Side-chain changes in a minibinder against a nuclear transport factor 2 family protein

The target was a nuclear transport factor 2 family protein from Christiangramia.

Target sequence: MKKILTSSILIFTFFNISFAQTSSDEDLLKALVQKSFDDIFSNMDVESIPEYFTEDFILLEHGEVWDLTNLKSMLNSDNRNGIKRINDFEFIQIKVNGDTAWLAYHNKASFKKGDEIVGEMKWLESATAIRTKDGWRMDMLHSTRKPQNE

Starting binder sequence: DYILEVYLKKGGIIYEFVVELPSPPDTEDDLEAVAAILASAIGISEDLLEEAKKLIKKKLKKEE

Predicted structure:
Amino acid sequence: MKKILTSSILIFTFFNISFAQTSSDEDLLKALVQKSFDDIFSNMDVESIPEYFTEDFILLEHGEVWDLTNLKSMLNSDNRNGIKRINDFEFIQIKVNGDTAWLAYHNKASFKKGDEIVGEMKWLESATAIRTKDGWRMDMLHSTRKPQNE
Amino acid sequence: DYILEVYLKKGGIIYEFVVELPSPPDTEDDLEAVAAILASAIGISEDLLEEAKKLIKKKLKKEE
């Protein structure tokens, strides 16, 4: 029995390949938001931007429009002093219509110095995305401040 | 827990940043932490960040 189980691990791996690896569009879009914020806004990885955003991506906040040039300039500034940003999302709604989608979610950033939480910020956000040959890409992000009394 | 609200006016726009902190910021290290937090905020320009640092530093001096 246990020898067969060891041999079946190889066979069971082939069996599991048929279960791989199709995520729903909703799952892919949640991952797009999580990974883009982790790579771009937490790790300041400018080179990752094309994996997550379209070339015409815009960010709307405080009555302003940010393009990728403005965003890259911000990301090249090292004002973090070893503080790490951890992103947590609570998705309100995700709607897919063919090759377009929109998302609404709560965004919470926790800031750590070592293992210590030294602050938090919270937003209410919406985003749009388009399906490309290489996957979903975000083409617009709109961020609003959450009032402190909510 | 402490809610720090930073209001900056530039070019006819009022920028609001809200940071929840474990305690009131009262040291230079606390200022640096708040500045680092704000630097990671979506939509903050370098100019706004410098103005926010100045305001928080002013607040720290006032409480001494």

All structures and outcomes here were computed, and none rests on a binding measurement.

The starting binder served as the template, the design to be mutated and compared against. The first variant carried p.Phe17Lys, replacing a strand residue that lay against the target's His62 and Met121. It was less likely to bind, by the model, and was set aside. The lysine formed a salt bridge with target Glu61, but the ring's contacts disappeared, as did those of binder Ala39 and Leu49 with target Asn79. The charge pair probably could not repay the lost packing.

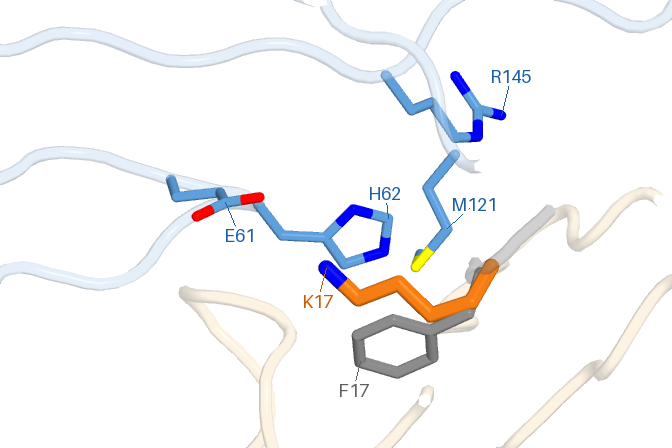
The p.Phe17Lys site, with the old side chain in gray, the new one in orange, and target Glu61, His62, Met121 and Arg145 in blue. These views use one predicted model apiece and draw its polar contacts as dashes; some don't hold up in repeat predictions, and the text doesn't count them.

Next, p.Phe17Leu was combined with p.Pro22Tyr, at a loop residue touching target Val118, and p.Ile37Met, at a first-helix residue resting on target Phe111, Val118 and Met121. The set was predicted to be severely damaging. No reliable binding arrangement emerged, so the cause is uncertain, though the shape of these nonpolar contacts may have mattered.

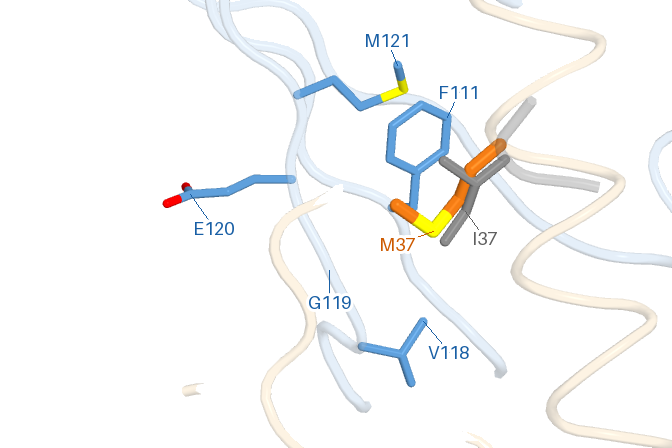
The p.Ile37Met site with target Phe111, Val118 and Met121.

The mutation p.Val19Met lengthened a strand side chain that touched target Met121. It was predicted to be tolerated, with no clear gain, and the template stayed. The methionine only grazed target Glu120, Met121 and Gln148, while binder Lys53 gained a hydrogen bond to target Asn79. The extra length apparently added little.

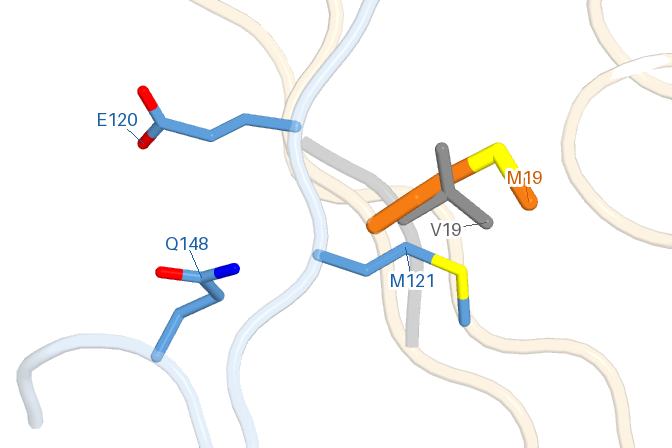
The p.Val19Met site with target Glu120, Met121 and Gln148.

Another variant joined p.Ile13Leu, p.Tyr15Phe, p.Glu32Lys and p.Ile42Val. Binder Ile13 and Tyr15 had lain against target His62 and Glu64, the tyrosine hydrogen-bonding to the latter. Binder Glu32 had brushed target Asn81, and the loop residue Ile42 had contacted target Phe37, Phe41 and Leu59. By the model, binding became less likely. Leu13 made no steady contact, Phe15 lacked the hydrogen-bonding hydroxyl, and Val42 no longer packed against target Phe37. Binder Glu16 also lost its backbone hydrogen bond to target His62. These losses may have added up.

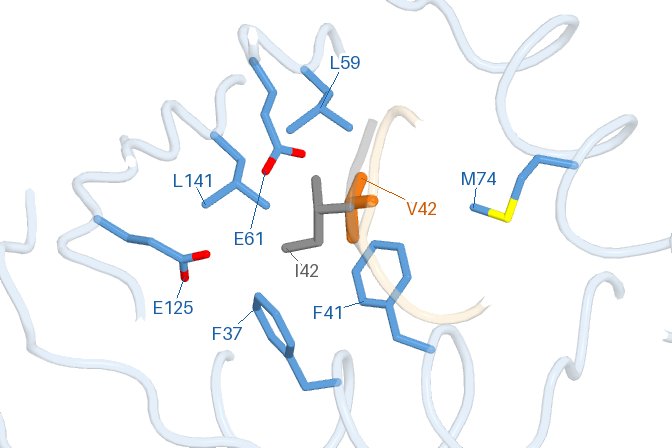
The p.Ile42Val site with target Phe37, Phe41 and Leu59.

On its own, p.Pro22His replaced the loop proline beside target Val118. The change was predicted to be damaging. The histidine leaned on target Ile117 and hydrogen-bonded to its backbone, but neither it nor binder Ile37 now packed against Val118. Proline's compact, rigid ring may have helped seat this region.

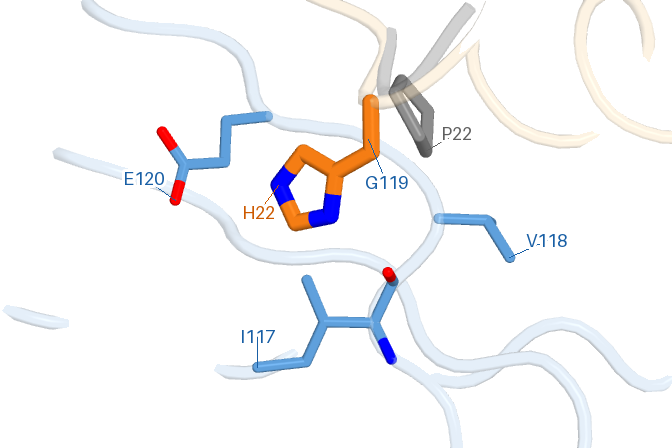
The p.Pro22His site with target Ile117 and Val118.

The mutations p.Ile3Val, p.Asp29Glu, p.Ala36Gly and p.Gly43Ile came together. Binder Ile3 had touched target Gln148, Asp29 had no steady partner, Ala36 had rested on target Arg80 and Ile83, and Gly43 had skimmed target Glu61, His62, Glu64 and Trp66. The variant was about as likely to bind as the template, by the model, and was not adopted. Glu29 formed a salt bridge with target Lys113, Ile43 met target Leu59 and Trp66, and the backbone of binder Glu32 bonded to target Asn81. However, binder Glu16 lost its bond to target His62, and Ile42 left target Leu59. Gains and losses perhaps cancelled.

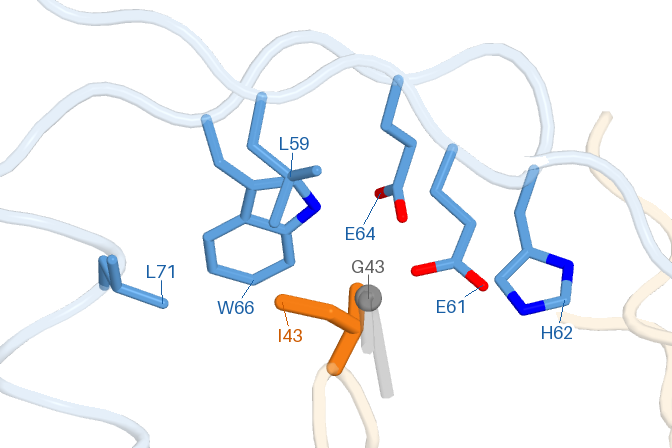
The p.Gly43Ile site with target Leu59, Glu61, His62, Glu64 and Trp66.

A further variant carried p.Ile3Leu, p.Leu21Ile and p.Pro22Phe. The old residues had respectively contacted target Gln148, grazed Val118 and Gly119, and rested on Val118. Binding was far less likely, by the model, and the complex could not be placed with confidence. Losing the proline was a plausible cause, given the histidine result, but was not isolated here.

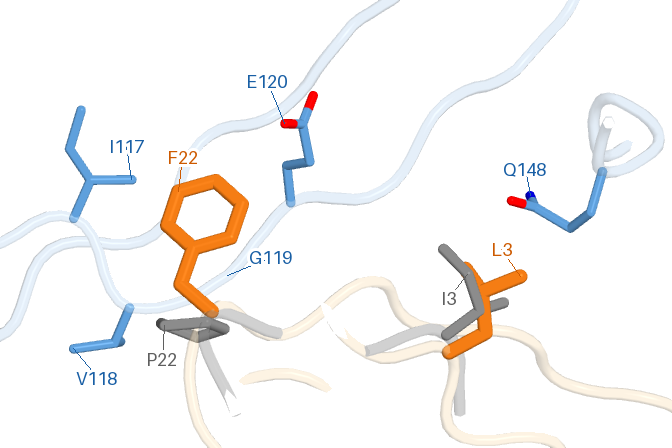
The p.Pro22Phe and p.Ile3Leu sites with target Ile117, Val118 and Gln148.

In the next variant, p.Glu16Arg accompanied p.Leu38Gln and p.Lys53Arg. Binder Glu16 had lain against target Arg145 and bonded through its backbone to target His62. Leu38 had only brushed target Met121, and Lys53 had no lasting contact. Heavy damage was predicted, with no dependable structure to inspect. Arg16 might have repelled target Arg145, or the polar Gln38 might have unsettled the binder's helix.

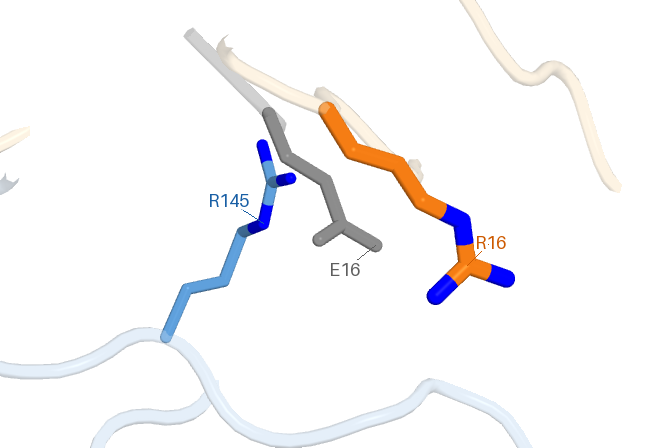
The p.Glu16Arg site with target Arg145.

The mutations p.Ile3Asn, p.Ile37Lys and p.Ile42His replaced the isoleucines facing target Gln148, the Phe111, Val118 and Met121 patch, and the Phe37, Phe41 and Leu59 patch. This variant was much less likely to bind, by the model. Its position on the target was unresolved, but burying polar or charged groups against these two nonpolar patches would probably be costly.

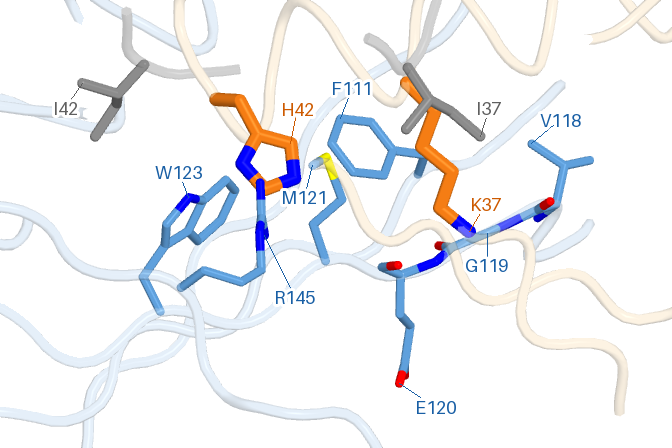
The p.Ile42His and p.Ile37Lys sites, with the variant laid onto the earlier design's pose, near target Phe111, Val118, Met121 and Trp123.

The mutation p.Val19Met returned alongside p.Val18Glu and p.Ser40Ala. Binder Val18 had touched target Arg145 and Val19 target Met121, while Ser40 had rested on target Arg80 and Phe111 and bonded through its backbone to Arg85. The combination was predicted to be advantageous and became the template. Ala40 kept the serine's contacts, Met19 lay against target Met121, and Glu18 only grazed target Arg145 and its neighbors. Binder Ala41 gained a backbone bond to target Arg85 and contact with Trp123, while Ile42 traded target Leu59 for Met74. The helix may have seated better without the serine hydroxyl, though no single mutation could be credited.

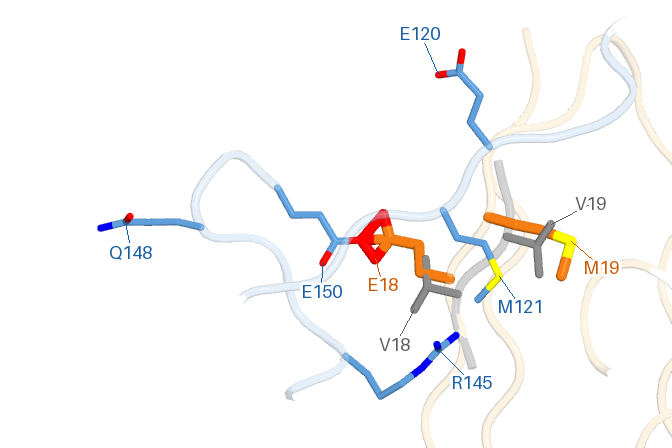
The p.Val18Glu and p.Val19Met sites with target Glu120, Met121, Arg145 and Gln148.

This template received p.Glu20Asp, p.Leu21Phe and p.Ile42Arg. Binder Glu20 had shared a backbone hydrogen bond with target Glu120, despite their like charges. Leu21 had skimmed target Val118 and Gly119, and Ile42 had touched target Phe41 and Met74. The prediction was of severe damage, and no trustworthy complex resulted. A charged arginine at a nonpolar contact was one possible reason.

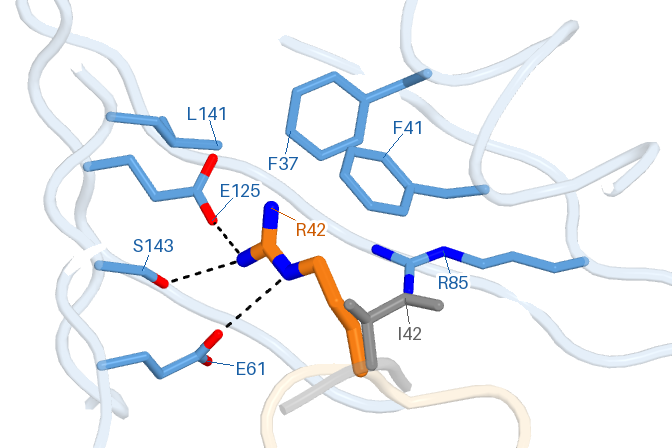
The p.Ile42Arg site with target Phe37, Phe41, Glu61 and Arg85.

Then came p.Glu16Asp, p.Ala36Thr, p.Ile42Trp and p.Leu49Ile. The old residues had engaged, in order, target His62, Arg80 and Ile83, Phe41 and Met74, and Asn79. By the model, the variant was less likely to bind. Asp16 formed a salt bridge with target Arg145, and Trp42 added target Leu71 and Leu75. Yet Ile49 and binder Ala39 lost target Asn79, and binder Phe17 lost target Met121. The bulk added at positions 36 and 42 may have shifted the binder.

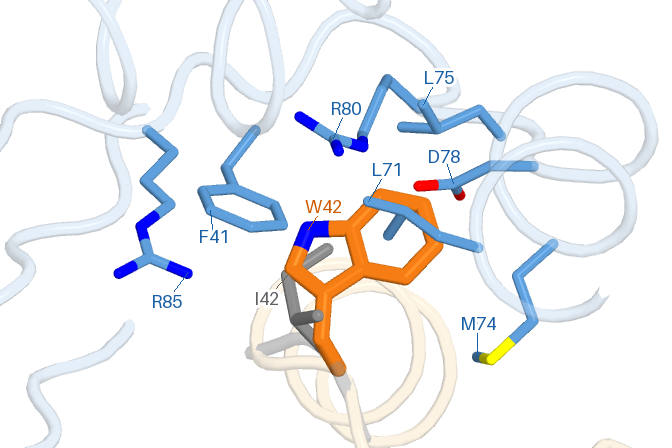
The p.Ile42Trp site with target Phe41, Leu71, Met74 and Leu75.

The mutation p.Ala36Gly was then tested alone, removing the methyl group that rested on target Arg80 and Ile83. Binding became more likely, by the model, and the variant became the template. The glycine itself made only faint contact, but the backbone of binder Glu32 bonded to target Asn81, and binder Ala39 reached target Arg80. Although glycine usually weakens a helix, here it probably let the helix settle closer to the target.

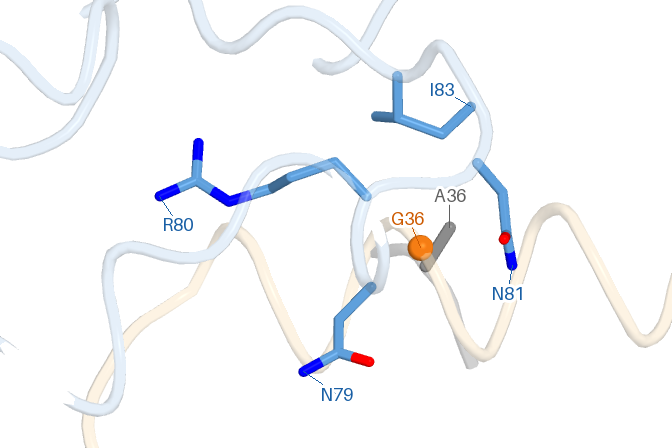
The p.Ala36Gly site with target Asn79, Arg80, Asn81 and Ile83.

With p.Gly43Val, a branched side chain replaced the loop glycine that brushed target Glu61, His62, Trp66 and Met74. This was predicted to be damaging. The valine touched target Trp123 and bonded through its backbone to His62, but binder Ile37 lost target Met121. A small shift may have spoiled that packing, although the earlier variant containing Ile43 showed that bulk here could be tolerated in other company.

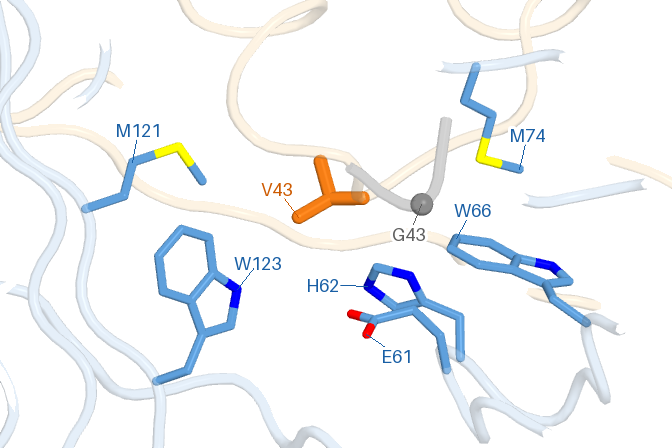
The p.Gly43Val site with target Glu61, His62, Trp66, Met74 and Trp123.

Another variant combined p.Glu16Asp, p.Gly36Met, p.Ser45Trp and p.Leu49Thr. Binder Glu16 by now had a salt bridge to target Arg145 as well as its bond to His62. Gly36 lay near target Asn79, Arg80, Asn81 and Ile83, Ser45 grazed target Trp66, and Leu49 touched target Asn79. The model made binding far less likely and gave no credible arrangement. Crowding by Met36 would fit the preference for glycine, but the other mutations could have contributed.

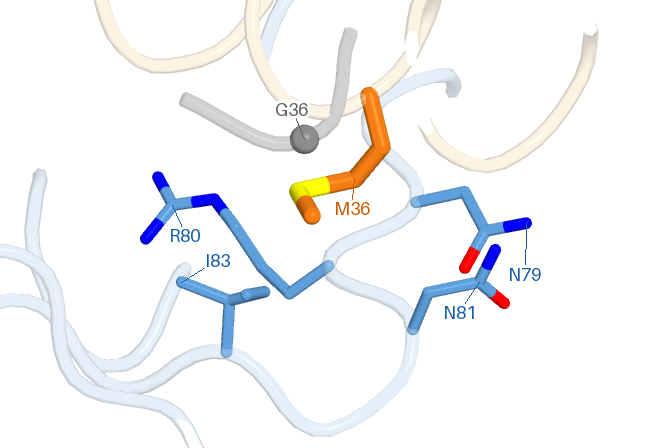
The p.Gly36Met site with target Asn79, Arg80, Asn81 and Ile83.

The mutations p.Ile13Arg, p.Glu20Leu, p.Ala33Thr and p.Ile56Leu were made together. Binder Ile13 had touched target Glu64, and Glu20 had contacted target Gln148 while sitting close to the like-charged Glu120. Ala33 had brushed target Ile83, and Ile56 had no steady target contact. The set was predicted to be advantageous and was carried forward. Arg13 hydrogen-bonded to the backbone of target His62 and Gly63, Thr33 met target Val118, and Leu20 kept the backbone bond to Glu120 without the charge. Leu56 still had no stable partner. Relieved repulsion and new contacts probably helped, in unknown proportions.

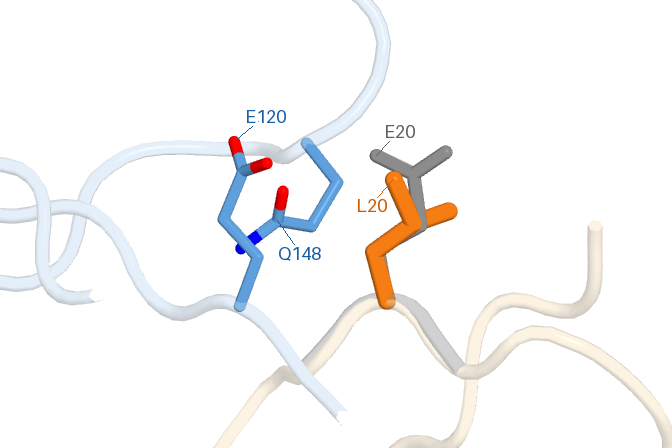
The p.Glu20Leu site with target Glu120 and Gln148.

That variant was the best overall. Its interface was modelled with confidence, and it was far more likely to bind than the starting design, by the model.

Final binder sequence: DYILEVYLKKGGRIYEFEMLLPSPPDTEDDLETVAGILAAAIGISEDLLEEAKKLLKKKLKKEE

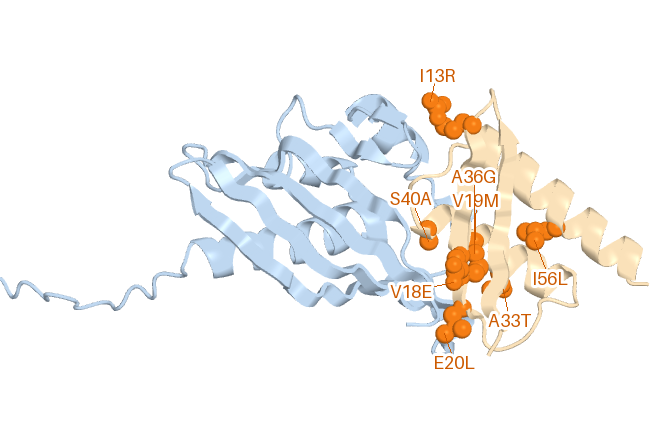
The final complex, with the target in pale blue, the binder in pale orange, and side chains that differ from the start as orange spheres.

The predictions favored nonpolar packing around target Phe111, Val118, Met121 and Trp123, supplied by binder Phe17, Met19, Pro22, Ile37, Ala40 and Ala41, with Ile42 against target Phe41. They favored small residues along the helix, notably Gly36 beside target Arg80, with backbone bonds to target Asn81 and Arg85. On the strand, the favored design set acidic Glu16 and Glu18 against target Arg145, uncharged Leu20 beside target Glu120, and the hydrogen-bond donors Arg13 and Tyr15 along target His62 to Glu64, though these choices were tested only in groups.

The clearest changes to avoid, by the model, were lysine for Phe17, histidine for Pro22 and valine for Gly43, each of which gained a polar bond but lost packing. Combined mutations also argued, less directly, against bulk at binder position 36, positive charge at 16, and polar side chains at 37 and 42.